# Changing a minibinder against a Synechocystis VOC domain protein

The target is a VOC domain-containing protein from Synechocystis, possibly a single domain of it.

Target sequence: MVFCKKAFLTIGTVHFAEVVAFYQCLLEQQPHPYAPVHYAEFHLPGMALAIFSPHSDHVQEFSCSDPSGFSLCLEVADLTTAIANIAEFHPSILKNSIIDASHGREIYLYDPAGNRLILHESC

Starting minibinder, 76 residues: GLSVDIEWKGLKFTIDDERAFTPLDDNEYSILPKVEAYDEDDDLYRVYVNGTVIFYDDGSYDADYAVAAKRLKKRQ

Predicted structure:
Amino acid sequence: MVFCKKAFLTIGTVHFAEVVAFYQCLLEQQPHPYAPVHYAEFHLPGMALAIFSPHSDHVQEFSCSDPSGFSLCLEVADLTTAIANIAEFHPSILKNSIIDASHGREIYLYDPAGNRLILHESC
Amino acid sequence: GLSVDIEWKGLKFTIDDERAFTPLDDNEYSILPKVEAYDEDDDLYRVYVNGTVIFYDDGSYDADYAVAAKRLKKRQ
Repeated sequence: MVFCKKAFLTIGTVHFAEVVAFYQCLLEQQPHPYAPVHYAEFHLPGMALAIFSPHSDHVQEFSCSDPSGFSLCLEVADLTTAIANIAEFHPSILKNSIIDASHGREIYLYDPAGNRLILHESC
Repeated sequence: GLSVDIEWKGLKFTIDDERAFTPLDDNEYSILPKVEAYDEDDDLYRVYVNGTVIFYDDGSYDADYAVAAKRLKKRQ
């Protein structure tokens, strides 16, 4: 068994400033801690999301996020309201379809580096 | 004090709050402001910026940053 004190999600990207700006706007939150160019940490309910610039030795493995099995799922109270809010700064979400499922409905979107987010509304 | 003018996708605004600037090196600062700005159609936006700026002795500067902006209301 691996013992860990804490778990959080990290996004390594060569598009640091652009990805940080996206999450600033999506989460309506300034990152803290923040090291310009290098590291930005956002705080979600129950976990942190951190953006970092990769070391030069590892740039290749962070240059493309698609295809991937990973997604950040955000549970929202009202999917229609969330889509309208996001469309004001990320209009490409309007090209995606709402997916009905047995436990609710959801929509995919992608941050500027191509990382998938899923907005999910439970029924 | 410190001031940076930004023009982005029809938005024009100034970053001049000292709290938006953090020193990195001589004449180099990070910027991390949150501001409100109007576009050319008088629609109001909330604007997030992150990046860096270098100021030169002649009063010019170089800035490297990213912007995301969300419309808060349309012109009435």

The target's site combines a helical face (A17, V20, A21, Q24, C25), a stretch of loop and strand from E28 to V37, and the helical residues N85, E88 and F89. The binder lays its strands across this surface. All structures and binding effects here are computed rather than measured, and may be mistaken.

Changed positions always belong to the binder. Each mutant is built on the running best, initially the starting design.

## 1. Positions 24, 30 and 50

The changes are L to D at position 24, S to Y at position 30 and N to M at position 50. L24 and S30 touch target P36. N50 sits against target A17, V20 and Y34, hydrogen-bonding to Q24 and the A17 backbone.

What this produces is far weaker predicted binding, with no dependable docked structure. Methionine cannot reproduce asparagine's hydrogen bonds, though any of the changes could be responsible.

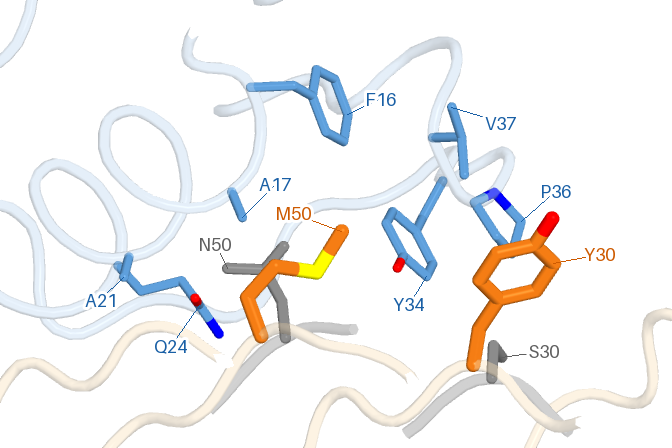
Changes at positions 50 (N to M) and 30 (S to Y), with old side chains gray, new ones orange, and target residues including A17, Q24 and P36 blue. These views use one predicted model apiece and draw its polar contacts as dashes; a bond that most other predictions lack is treated as absent in the text.

## 2. Positions 66, 68 and 71

This mutant has A to V at position 66, A to G at position 68 and R to Y at position 71. A66 touches target A17, A68 touches A21 and C25, and R71 forms a salt bridge with E88.

The combination is likely a major setback. Its placement on the target becomes uncertain. Tyrosine lacks the charge to pair with E88, and glycine may loosen the strand.

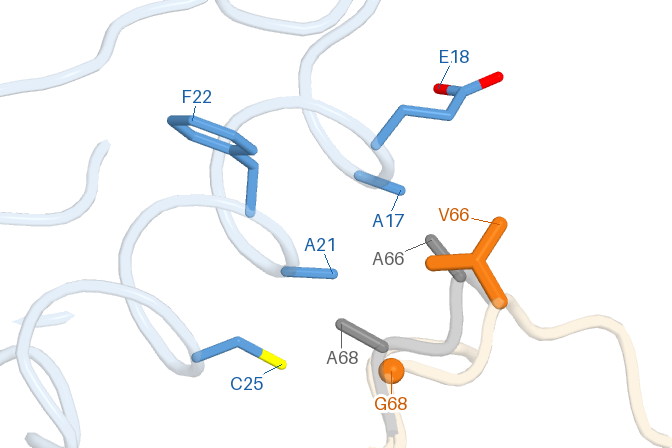
Positions 66 (A to V) and 68 (A to G), near target A17, A21 and C25.

## 3. Positions 32, 50 and 66

Next come L to T at position 32, N to Y at position 50 and A to W at position 66. L32 rests on target P31 and Y34, its backbone hydrogen-bonding to Q30. N50 and A66 both meet target A17.

Relative to the running best, these changes are likely very detrimental. No clear binding mode emerges, perhaps because the large rings crowd the helix.

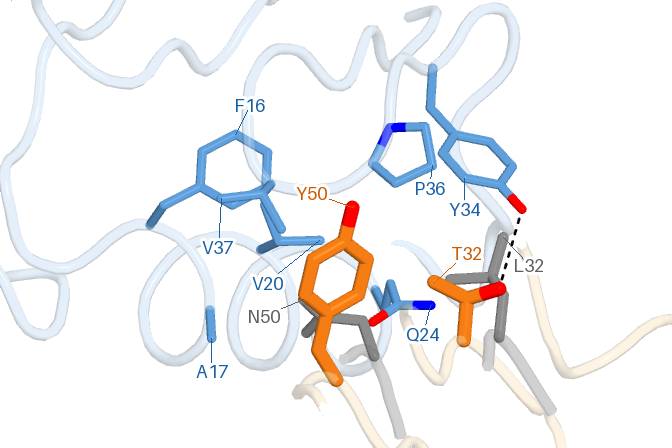
Positions 50 (N to Y) and 32 (L to T), near target A17, Q24 and Y34.

## 4. Position 46

The only change is R to Y at position 46, where arginine forms a salt bridge with target E28.

With tyrosine in place, the binder roughly matches the running best in predicted binding, and the change is not kept. Y46 makes no lasting contact, suggesting that this bridge is dispensable.

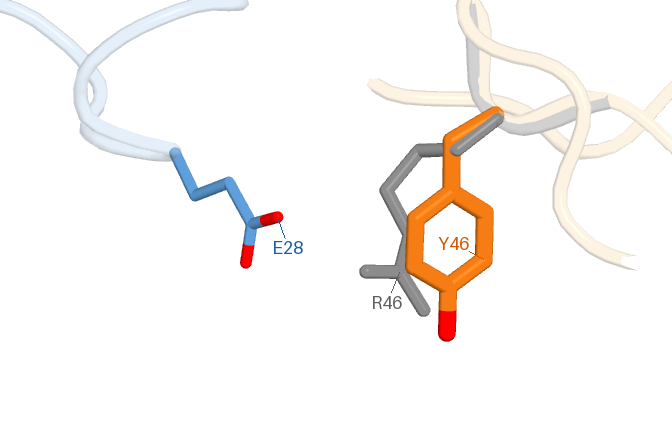
R to Y at position 46, near target E28.

## 5. Positions 48 and 69

Here Y to N at position 48 accompanies A to V at position 69. Y48 lies on target Q24 and C25, while A69 grazes C25, E88 and F89.

Affinity will probably decrease sharply. The binder finds no convincing position, possibly because asparagine cannot cover the surface that the ring does.

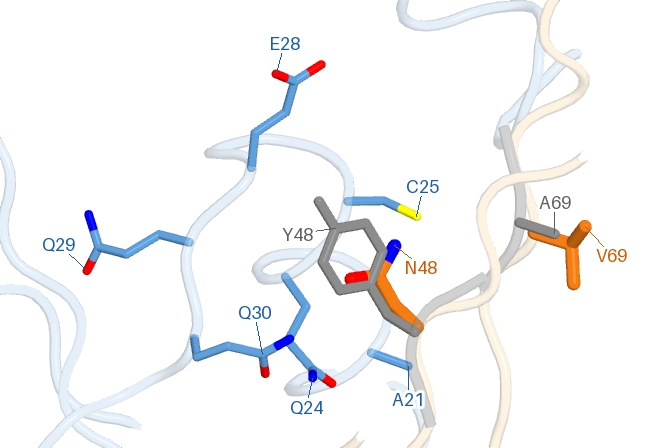
Positions 48 (Y to N) and 69 (A to V), near target Q24, C25 and E28.

## 6. Position 60

This mutant has S to T at position 60, a strand position without consistent target contact.

Predicted binding strength seems higher than for the running best, so T60 is carried forward. It also lacks consistent contact, and L32 loses its backbone hydrogen bond to target Q30. The contacts do not explain the gain; threonine's preference for strands might.

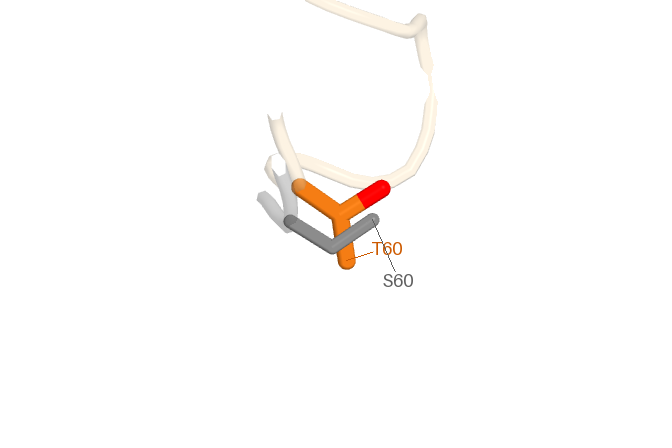
S to T at position 60, with no target residue close enough to draw.

## 7. Positions 24, 50 and 69

The changes are L to N at position 24, N to R at position 50 and A to L at position 69. L24 touches target P36, N50 hydrogen-bonds to A17 and Q24, and A69 makes only glancing contact.

What these produce is much weaker modelled binding, without a trustworthy arrangement. Arginine may be too long for asparagine's niche, although its effect is not isolated.

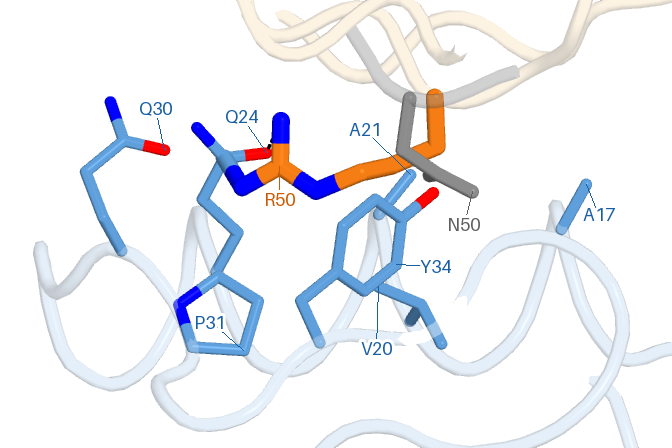
N to R at position 50, near target A17, V20 and Q24.

## 8. Positions 32, 48 and 68

This mutant combines L to K at position 32, Y to F at position 48 and A to V at position 68. On the target, L32 covers Q30, P31 and Y34; Y48 covers Q24, C25 and E28; and A68 meets A21 and C25.

The set is likely a large setback, and no reliable complex is predicted. A buried charge, a missing hydroxyl or extra bulk could each be the cause.

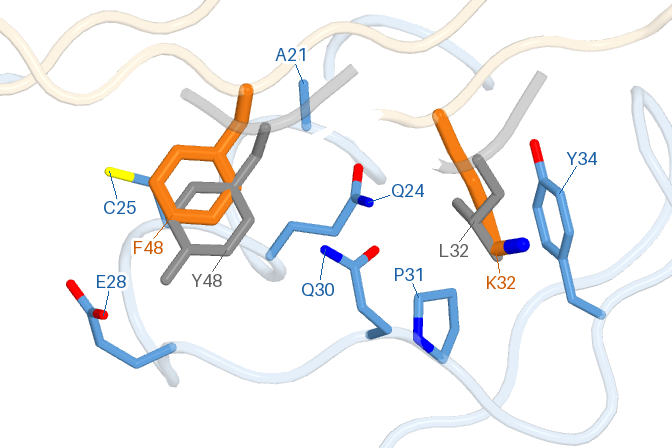
Positions 48 (Y to F) and 32 (L to K), near target Q24, E28 and P31.

## 9. Positions 34, 68 and 71

Next are K to F at position 34, A to L at position 68 and R to K at position 71. K34 brushes target Q30, A68 faces A21 and C25, and R71 pairs with E88.

Relative to the running best, these are likely highly detrimental. The docking is unresolved. Leucine may hold the strand away from the helix, but its companions could also matter.

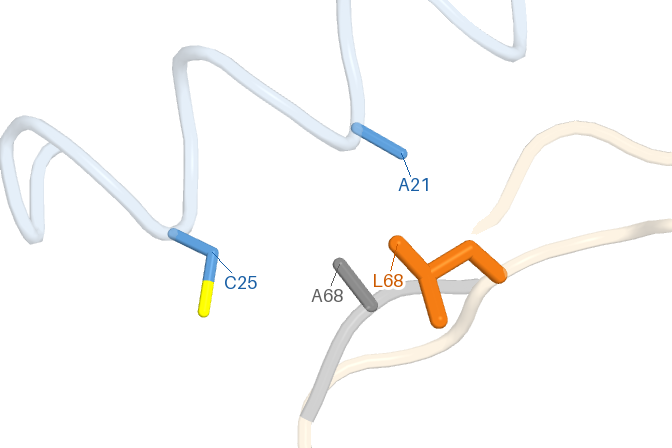
A to L at position 68, overlaid on the earlier design's pose, near target A21 and C25.

## 10. Positions 33 and 52

Here P to A at position 33 accompanies T to L at position 52. P33's backbone hydrogen-bonds to target Q30, and T52 touches P36.

With both in place, the binder is predicted to outperform the running best, and replaces it. Those contacts persist, N50 gains a hydrogen bond to target Y34, and K70 gains contact with E88 but loses its hydrogen bond to C25's backbone. Removing proline may regularize the strand, or leucine may better suit nonpolar P36.

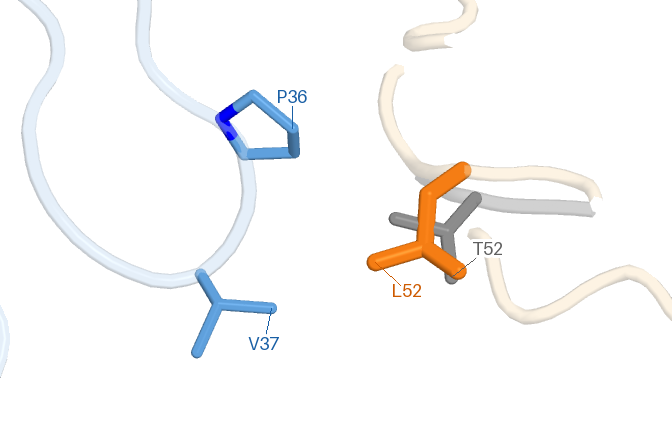
T to L at position 52, near target P36 and V37.

## 11. Positions 30 and 52

The changes are S to N at position 30 and L to I at position 52. Both old residues touch target P36, and S30 also touches Y34.

Affinity will probably fall steeply. N30 adds a hydrogen bond to target Y34, but I52 shifts to V37, N50 leaves Y34, and A33 loses its backbone bond to Q30. The strands may sit less well despite the added bond.

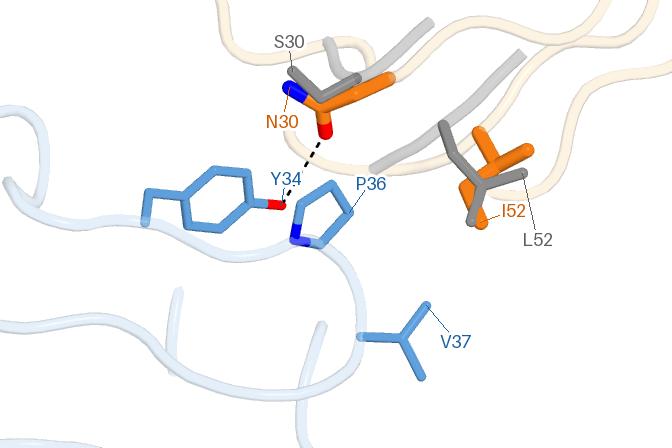
Positions 30 (S to N) and 52 (L to I), near target Y34, P36 and V37.

## 12. Position 32

The only change is L to V at position 32, which covers target Q30, P31 and Y34.

Computed binding strength seems lower than for the running best. V32 keeps the same partners, while N50 stops resting against target A17. The shorter, branched side chain probably fills this patch less well.

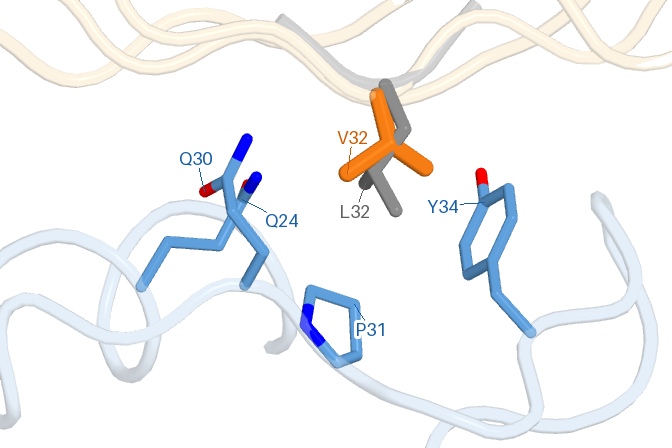
L to V at position 32, near target Q30, P31 and Y34.

## 13. Positions 34 and 66

This mutant has K to M at position 34 and A to F at position 66. K34 skims target Q30, and A66 sits on A17.

What the pair produces is far weaker predicted binding. M34 settles against target Q30 and F66 reaches A17 and E18, but A33 loses its hydrogen bond to Q30, and N50 those to A17 and Q24. The ring may wedge the surfaces apart.

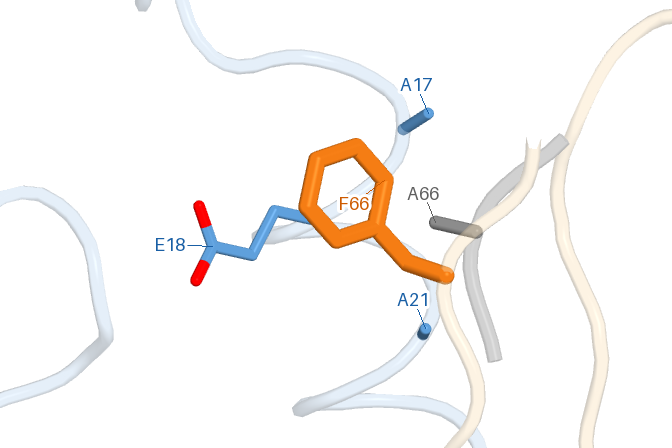
A to F at position 66, near target A17, E18 and A21.

## 14. Position 16

The change is D to T at position 16, a loop position without consistent target contact.

It is likely a wash, and is not kept. T16 does not engage the target either, which plausibly explains the indifference.

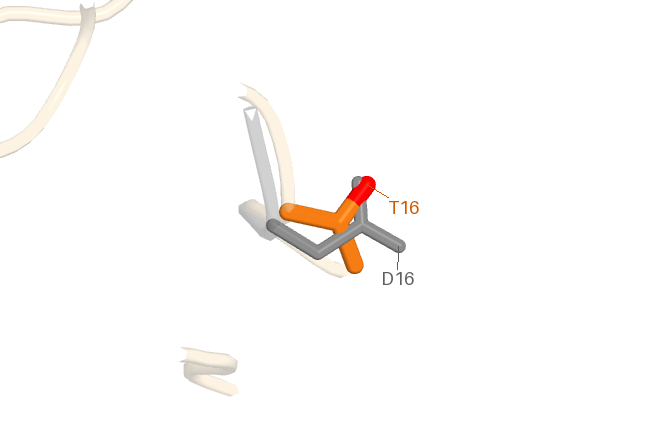
D to T at position 16, with no target residue close enough to draw.

## 15. Positions 2, 45 and 47

The changes are L to P at position 2, Y to W at position 45 and V to A at position 47. None of the old residues steadily touches the target.

Relative to the running best, the set is likely beneficial, and is carried forward. W45 only grazes target E88, but A68 reaches F89, and K70 lies against E28 and regains its bond to C25's backbone. N50 and G51 lose contacts with target Y34. The sheet may have resettled, with no single change clearly responsible.

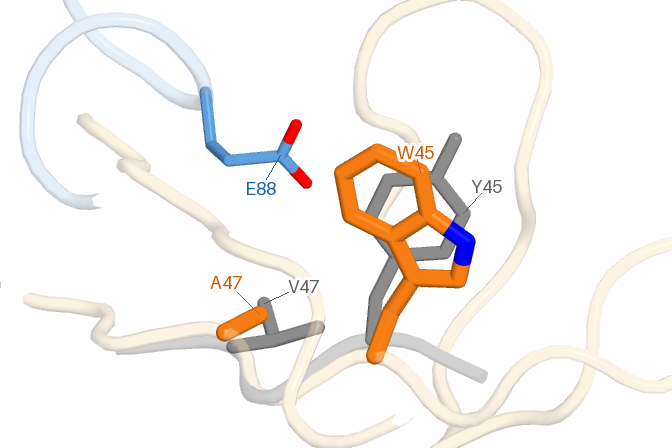
Positions 45 (Y to W) and 47 (V to A), near target E88.

## 16. Positions 33, 46 and 48

This mutant combines A to I at position 33, R to K at position 46 and Y to Q at position 48. A33's backbone bonds to target Q30, R46 brushes E28, and Y48 covers Q24, C25 and E28.

With these in place, the binder is expected to underperform the running best badly, and cannot be placed reliably. Losing the aromatic ring is a plausible cause.

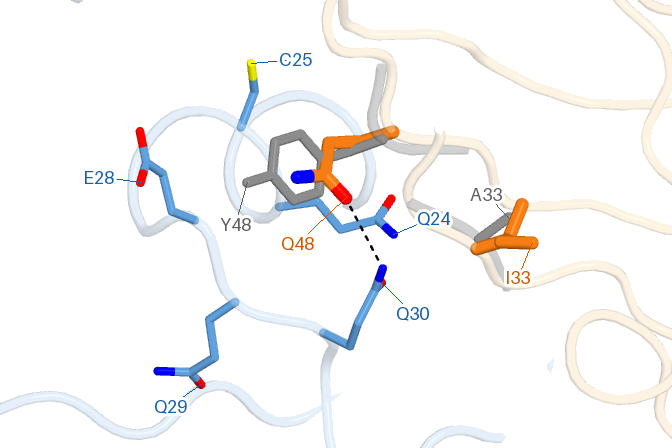
Positions 48 (Y to Q) and 33 (A to I), near target Q24, C25 and Q30.

## 17. Positions 34, 45 and 50

The changes are K to S at position 34, W to K at position 45 and N to L at position 50. K34 and W45 lightly touch target Q30 and E88 respectively, while N50 hydrogen-bonds to A17 and Q24.

Affinity will probably decrease greatly, and no well-defined complex appears. Leucine resembles asparagine in shape, so the missing polar amide may matter.

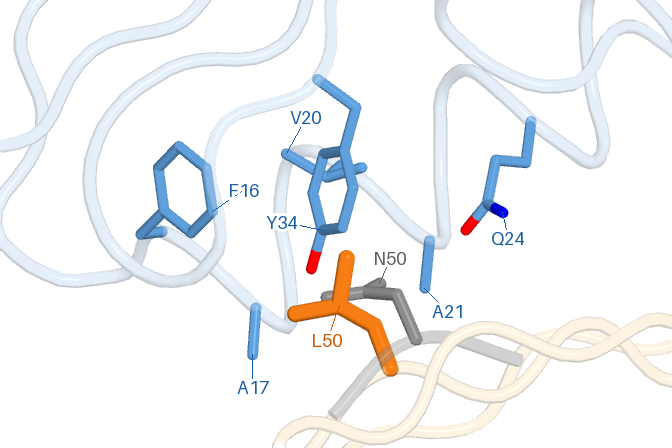
N to L at position 50, near target A17, V20 and Q24.

## The resulting design

The overall best is mutant 15, carrying P2, A33, W45, A47, L52 and T60. It is predicted to bind far better than the start.

Final sequence: GPSVDIEWKGLKFTIDDERAFTPLDDNEYSILAKVEAYDEDDDLWRAYVNGLVIFYDDGTYDADYAVAAKRLKKRQ

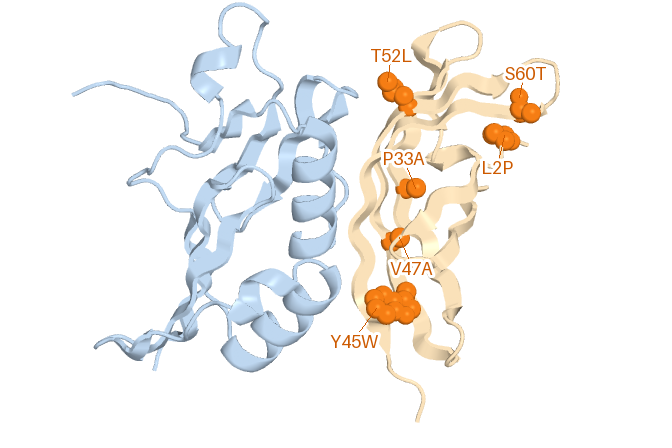
The final complex, with the target pale blue, the binder pale orange, and side chains that differ from the start as orange spheres.

The predictions favor a sheet lying close against the target's helix, with asparagine at binder position 50 bonding to A17 and Q24, tyrosine at 48 covering Q24 and C25, and small alanines at 66 and 68. Every replacement there fares poorly, though always alongside other changes.

Nonpolar side chains appear to suit the target's prolines: leucine at 32, preferred over valine, meets P31, and leucines at 24 and 52 meet P36. The binder's positive K70 and R71 pair with target E28 and E88, while its backbone at 33 bonds to Q30.

The predicted gains come from changes outside the interface or at its margins. The predictions argue against adding bulk at 66 or 68, shortening L32, or giving up N50 or Y48.